Researcher: This site on an archaeal PaREP1/PaREP8 family protein from Thermoprotei mixes hydrophobic side chains with charges and exposed backbone. How can an antibody Fv cover the greasy parts without stranding polar groups?

Target: MYLRLPPRIKVLEALGAIADGRVSVVGEGRCEVMSSEGDKTYTVVVGGGYAYSDDNGTIHRGYVGYPIIACLMAEGKLPVDKELAEKLRGIPWKRLNERYKRYEEVLHHIYAERVIEKGRAEAYIAEVLREVEKMRLRFRKQV

Starting binder: VH: QVQLQESGPGLVAPSQSLSITCTVSGFSLTKANVNWVRQPPGKGLEWLGMILLSGLERYNSALKSRLSISKDNSKSQVFLKMNSLHTDDTARYYCAREKLKYFDYWGQGTTLTVSS VL: DIVLTQSPASLSASVGETVTITCRASGNVYKLLAWYQQKQGKSPQLLVYYASKLADGVPSRFSGSGSGTQYSLKINSLQPEDFGSYYCQHSYSEPWTFGGGTKLEIK

Modelled complex:
Amino acid sequence: MYLRLPPRIKVLEALGAIADGRVSVVGEGRCEVMSSEGDKTYTVVVGGGYAYSDDNGTIHRGYVGYPIIACLMAEGKLPVDKELAEKLRGIPWKRLNERYKRYEEVLHHIYAERVIEKGRAEAYIAEVLREVEKMRLRFRKQV
Amino acid sequence: QVQLQESGPGLVAPSQSLSITCTVSGFSLTKANVNWVRQPPGKGLEWLGMILLSGLERYNSALKSRLSISKDNSKSQVFLKMNSLHTDDTARYYCAREKLKYFDYWGQGTTLTVSS
Amino acid sequence: DIVLTQSPASLSASVGETVTITCRASGNVYKLLAWYQQKQGKSPQLLVYYASKLADGVPSRFSGSGSGTQYSLKINSLQPEDFGSYYCQHSYSEPWTFGGGTKLEIK
Repeated sequence: MYLRLPPRIKVLEALGAIADGRVSVVGEGRCEVMSSEGDKTYTVVVGGGYAYSDDNGTIHRGYVGYPIIACLMAEGKLPVDKELAEKLRGIPWKRLNERYKRYEEVLHHIYAERVIEKGRAEAYIAEVLREVEKMRLRFRKQV
Repeated sequence: QVQLQESGPGLVAPSQSLSITCTVSGFSLTKANVNWVRQPPGKGLEWLGMILLSGLERYNSALKSRLSISKDNSKSQVFLKMNSLHTDDTARYYCAREKLKYFDYWGQGTTLTVSS
Repeated sequence: DIVLTQSPASLSASVGETVTITCRASGNVYKLLAWYQQKQGKSPQLLVYYASKLADGVPSRFSGSGSGTQYSLKINSLQPEDFGSYYCQHSYSEPWTFGGGTKLEIK
């Protein structure tokens, strides 16, 4: 089964995980990604056109979850915008997603709060999603 | 096997600058974070800062403006620089590999003495 | 800044005894707390991470526990190689801080 592209905000959530130092590369195509609250650590396995992560988006929604994207960023297979990453440190992703009903509202809040130029952020998101789409990742629990 | 080794000047005069190099082996600096920690003689441990696998840097705000951390991934080296040294900067300086906010491998440390 | 207060500051115990070292945080650290052992003249070594998970190669006589602001390290059946200094450390918020240490001496 092919994983769908995630909601756009998940690209920034992945970049935030990089910025927060919440990603550990534990082997080739193998990462551990800590949640923004610190209460969960996701296991990621990606390679050979397959991907696994135990996050809700990947498991229950069938899209490429942010831990997979963060792992690919950490391995140099997706671009990392360092200036944008610096502005995404310490975002309480769970609380913001619970506060707002739509992801677009969360994005608007983040751009305003962190003084992020929208055009730059949206161009980066589009670039990352294009690269993820080319990978045609299939879900597989053991890769 | 994972190893880290610090090298530094040993003795430095007050007001001068410190440069310590951490050389790593058994892992890539593109796959792990590295932290700097110091320990004054007979005292506890103080976190100085870190450089993330991405190249992003974090610093202990108490030492702000005096610290700079950088790395060269191709040489497997992490660098700590500290300006405007005082005698109370005398300590053993460690670099440590971080795995998800814990320091699982430490170097042997290098002693810095700041004295006239 | 979160301050970690360790007790006791020093402790004497005999081989075979069970000892407990405590670490109290000035604010919630959400189990992002580690324990390190430092033998005289050596580098620290990780014992416990995420409050209760043993690092690879650490004997099972070591155990960590706690949540919120209260954490402890327990050493069952103390061995001669266990003497030294013990430090807790949190990584919840910057700056990351260490406790003041506990020196464990053999009677």

Modeller: All structures and outcomes here are computed predictions and may not reflect real binding. H: and L: mark the binder's heavy and light chains, target residues have no prefix, and numbering is sequential along each chain.

Researcher: H:S54 has a backbone hydrogen bond to K82, and H:E57 grazes E86 and R89. Is binding lower or higher after H:S54F and H:E57T?

Modeller: Predicted much higher, so this becomes the running best. H:F54 keeps the bond and nestles against I18, A74, V80 and K82, while H:T57 gains a backbone hydrogen bond to R89. Covering that hydrophobic patch probably helps, though either change may contribute.

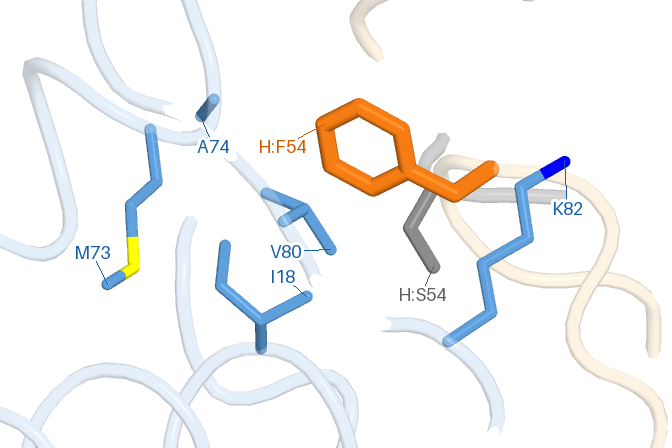
H:S54F beside I18, A74, V80 and K82, with the old side chain gray, the new orange and target residues blue. Only one of the repeated predictions is pictured each time, with dashes for its possible hydrogen bonds; a bond that most other predictions lack is treated as absent in the text.

Researcher: H:K31 rests on V25, and H:F54 on that patch. Up, down or flat with H:K31F and H:F54L?

Modeller: Predicted binding is about flat, so neither is kept. H:F31 holds V25 and adds a backbone-to-backbone hydrogen bond there. H:L54 still reaches I18, A74 and V80, suggesting leucine can cover the patch too.

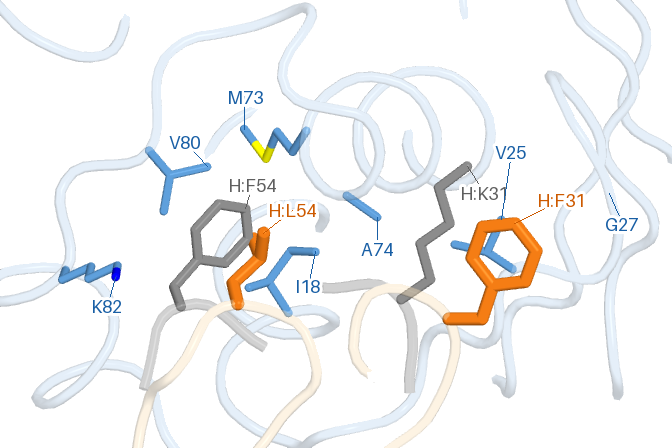
H:F54L and H:K31F with I18, V25, A74 and V80.

Researcher: H:T57 bonds to R89, and L:L32 touches M34. Which way does affinity move with H:T57D and L:L32W?

Modeller: Sharply downward, in the prediction. H:D57 forms a salt bridge with R89 but sits near the like-charged E86. L:W32 reaches M34, T41 and the G38 backbone, while H:L100 loses R22 and M34. Repulsion or crowding could be responsible.

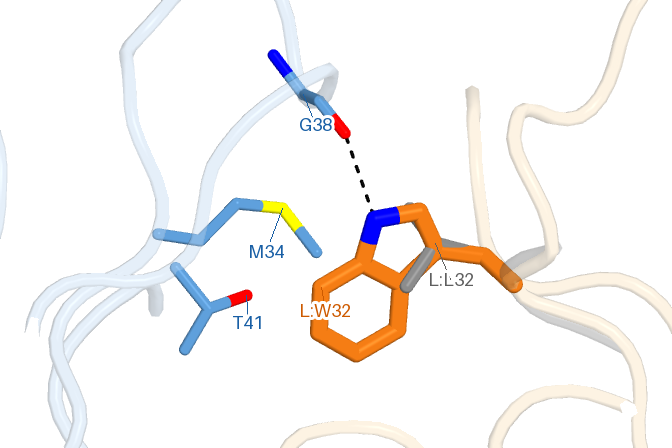
L:L32W near M34, G38 and T41, with the old binder laid onto the new pose.

Researcher: H:N33 skims G21, and L:Y50 skims G38 and D39. How does a design with H:N33Y and L:Y50L compare with the running best?

Modeller: It is expected to underperform. H:Y33 lies against G21 and hydrogen-bonds to the V23 backbone, while L:L50 makes no lasting contact. These contacts don't explain the decline.

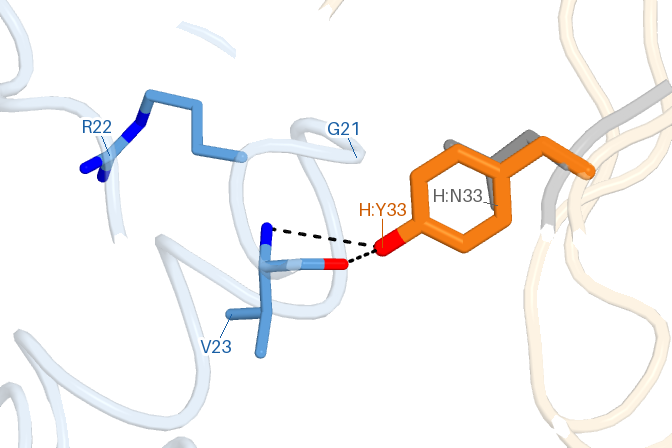
H:N33Y beside G21, R22 and V23.

Researcher: H:L100 spans R22, V23, S24, E32 and M34, which L:L32 also meets. Do H:L100S and L:L32T compromise recognition?

Modeller: Yes, predicted recognition suffers badly. H:S100 makes only a backbone hydrogen bond to S24, and L:T32 sits against G38 instead of M34. These small polar side chains probably leave the target's strands poorly covered.

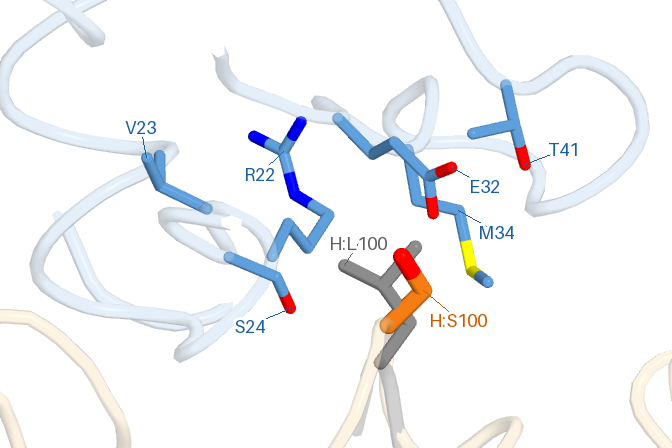
H:L100S with R22, V23, S24, E32 and M34.

Researcher: H:L53 leans on A74, and H:T57 bonds to R89. Do H:L53V and H:T57A compromise binding relative to the running best?

Modeller: Yes, a large loss is predicted. No reliable placement of the binder emerges, so there are no contacts to explain it or single out either change.

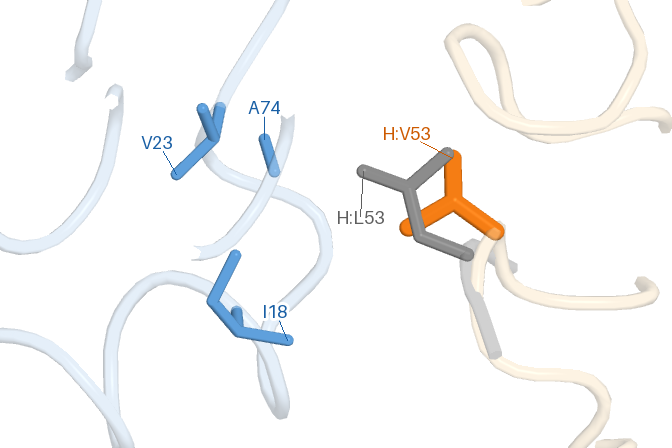
H:L53V near I18, V23 and A74, with the variant laid onto the earlier pose.

Researcher: H:L52 touches G21, and H:L56 touches I18, A19 and E86. Is binding lower or higher after H:L52M and H:L56A?

Modeller: Lower, as modelled. H:M52 only brushes A19, and H:A56 retains just E86. H:L53 also leaves A74, and H:T57 loses its R89 bond. Thinner packing along this CDR-H2 loop is a plausible cause.

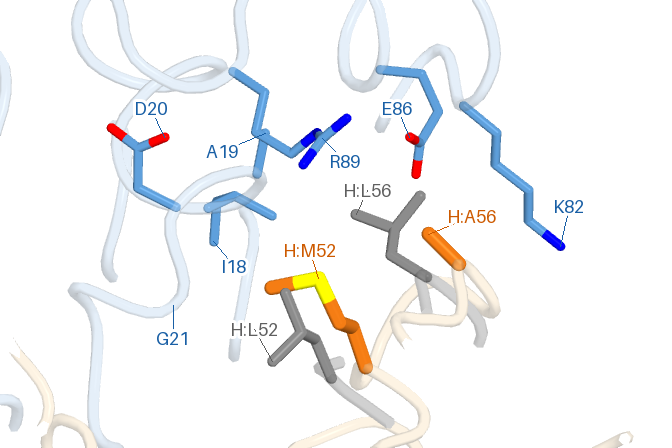
H:L56A and H:L52M with I18, A19, G21 and E86.

Researcher: H:K99 grazes S24, V26 and E32, while L:Y30 has no stable contact. Up, down or flat with H:K99H and L:Y30K?

Modeller: Computed binding goes up, and both changes carry forward. H:H99 hydrogen-bonds to S24 and E32, and H:N33 to the G21 backbone. L:K30 merely brushes E37. Histidine plausibly suits these polar strand residues, though its effect isn't isolated.

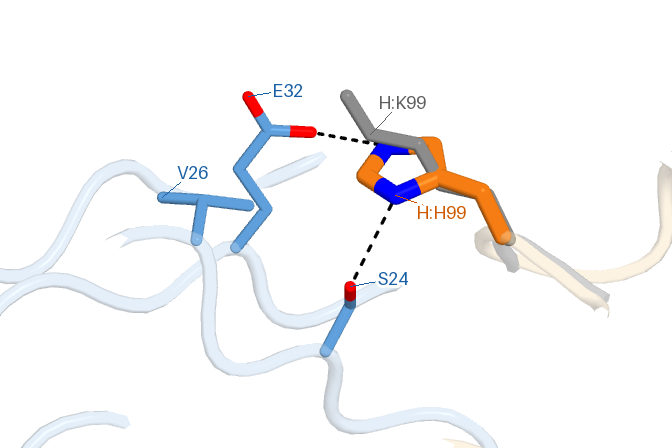
H:K99H beside S24, V26 and E32.

Researcher: H:F54 covers I18, A74 and V80, and H:L100 lies across the strands. Where does affinity move with H:F54L and H:L100F?

Modeller: Steeply downward, by prediction. H:L54 lacks the A74 contact, and H:F100 trades V23 for T41. Since H:F54L is tolerated in an earlier pairing, suspicion falls on the fit of the bulkier H:F100.

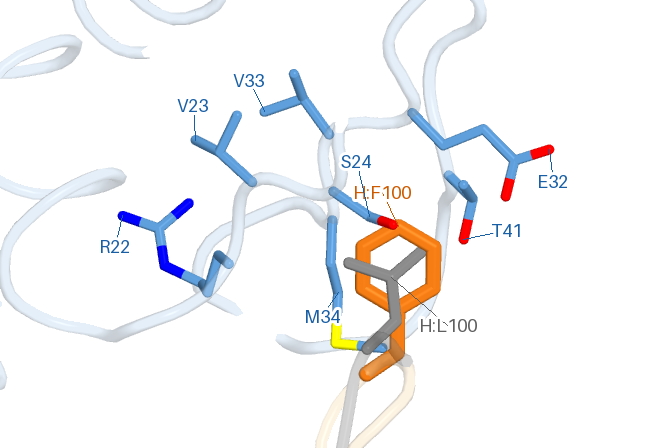
H:L100F with V23, S24, E32, M34 and T41.

Researcher: H:N33 bonds to the G21 backbone, and H:L100's contacts include V23 and M34. Evaluate H:N33L with H:L100N against the running best.

Modeller: It is predicted to fall far short. H:L33 rests on G21. H:N100 hydrogen-bonds to S24 and E32 but gives up R22, V23 and M34, and H:H99 loses its S24 bond. Polar bonds seem a poor substitute for leucine's packing.

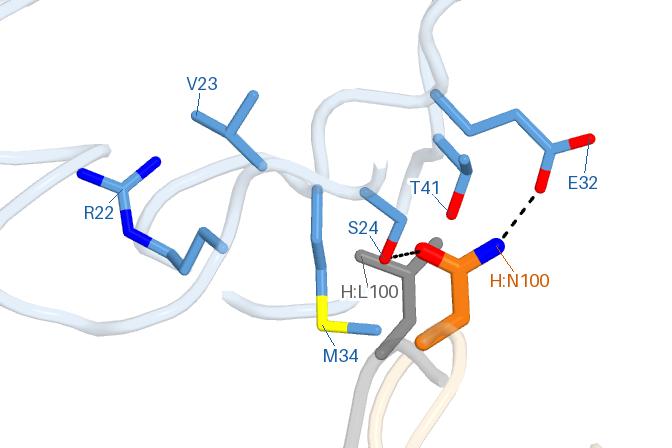
H:L100N with R22, V23, S24, E32 and M34.

Researcher: H:F54 occupies the hydrophobic patch, and L:L32 meets M34. Do H:F54I and L:L32I compromise recognition?

Modeller: No, modelled recognition is essentially unaffected, and the running best stays. H:I54 holds I18, V80 and the K82 bond, while L:I32 only skims E37 and G38. The patch apparently accepts several sizeable hydrophobic side chains.

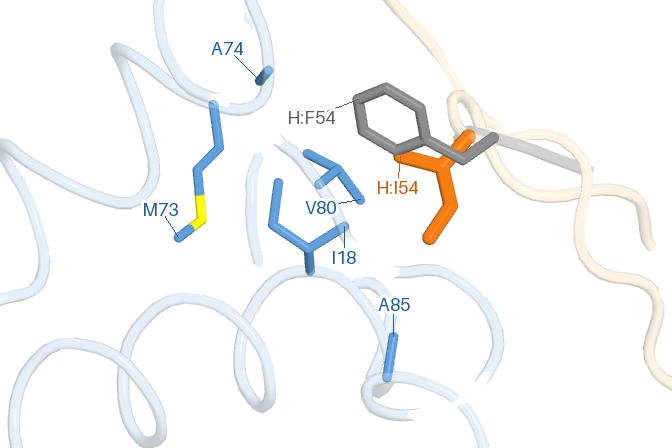
H:F54I beside I18, A74 and V80.

Researcher: H:N33 bonds to G21, and H:K101 lies against M34. Do H:N33Y and H:K101D compromise binding?

Modeller: Yes, severely in the prediction, with no trustworthy bound arrangement. Reversing a charge near the acidic D20 might hurt, but H:N33Y also appears in an earlier losing design, so the cause is unresolved.

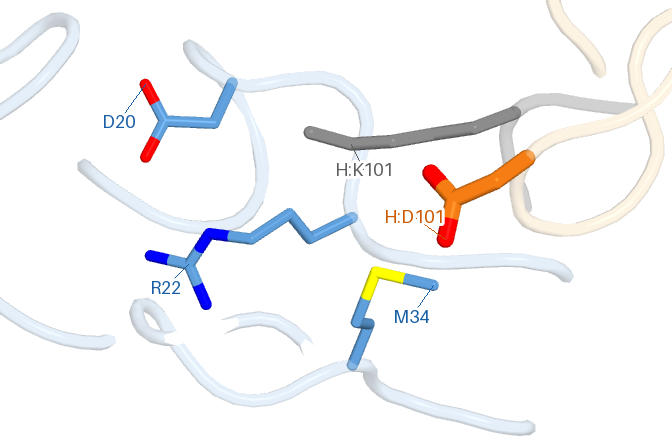
H:K101D near D20, R22 and M34, with the variant laid onto the earlier pose.

Researcher: H:N33 has its G21 bond, and H:G55 grazes K82. Is binding lower or higher after H:N33I and H:G55S?

Modeller: Predicted higher, and both are kept. H:I33 presses against G21, H:S55 has no persistent contact, and H:K101 gains a hydrogen bond to the D20 backbone. Isoleucine may fit well over glycine's exposed surface, or serine may influence its own loop's shape.

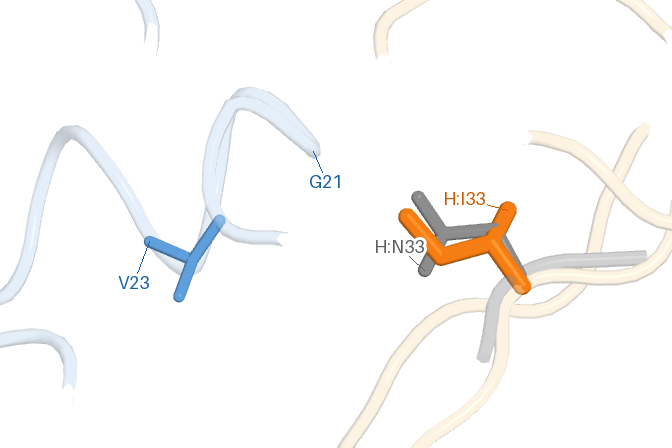
H:N33I beside G21 and V23.

Researcher: H:L56 touches E86, and H:R58 lies against R89 despite their like charges. Up, down or flat with H:L56I and H:R58F?

Modeller: Expected binding goes down. H:I56 and H:F58 keep those partners, but H:F54 loses its packing against K82. Removing an apparent repulsion brings no net gain here, and the contacts don't clearly say why.

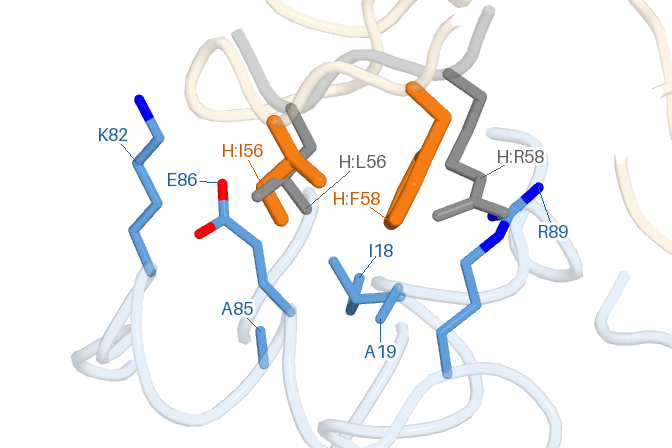
H:L56I and H:R58F with K82, E86 and R89.

Researcher: Which design is best overall?

Modeller: The one carrying H:N33I, H:S54F, H:G55S, H:E57T, H:K99H and L:Y30K. It is predicted to bind far better than the start, with a confidently modelled interface.

Final binder: VH: QVQLQESGPGLVAPSQSLSITCTVSGFSLTKAIVNWVRQPPGKGLEWLGMILLFSLTRYNSALKSRLSISKDNSKSQVFLKMNSLHTDDTARYYCAREHLKYFDYWGQGTTLTVSS VL: DIVLTQSPASLSASVGETVTITCRASGNVKKLLAWYQQKQGKSPQLLVYYASKLADGVPSRFSGSGSGTQYSLKINSLQPEDFGSYYCQHSYSEPWTFGGGTKLEIK

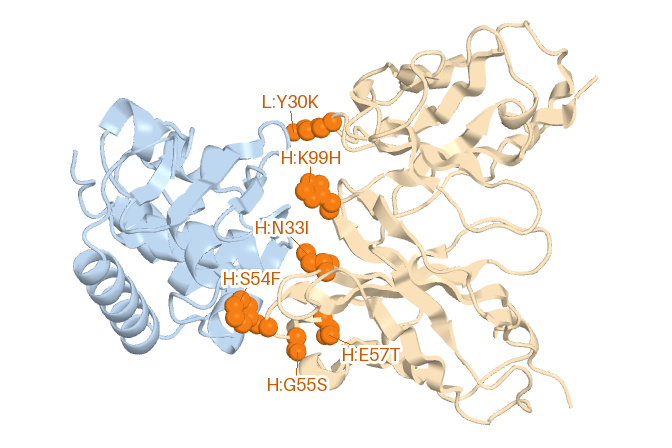
The final complex, with the target pale blue, the binder pale orange and changed side chains as orange spheres.

Researcher: What does this target want from a binder?

Modeller: The predictions favor two hydrophobic anchors: H:F54 on the patch around I18 and V80, where leucine or isoleucine also seems acceptable, and H:L100 across the strands at S24, E32 and M34. Around them they favor H:H99 hydrogen-bonding to S24 and E32, H:I33 over G21, H:K101 by D20 and M34, and the packing of H:L53, H:L56 and H:R58.

They disfavor designs with a polar or aromatic replacement for H:L100, shortened CDR-H2 leucines, aspartate in place of H:T57 or H:K101, or the bulky H:Y33 or L:W32. Because the changes come in pairs, each single-position preference remains an inference.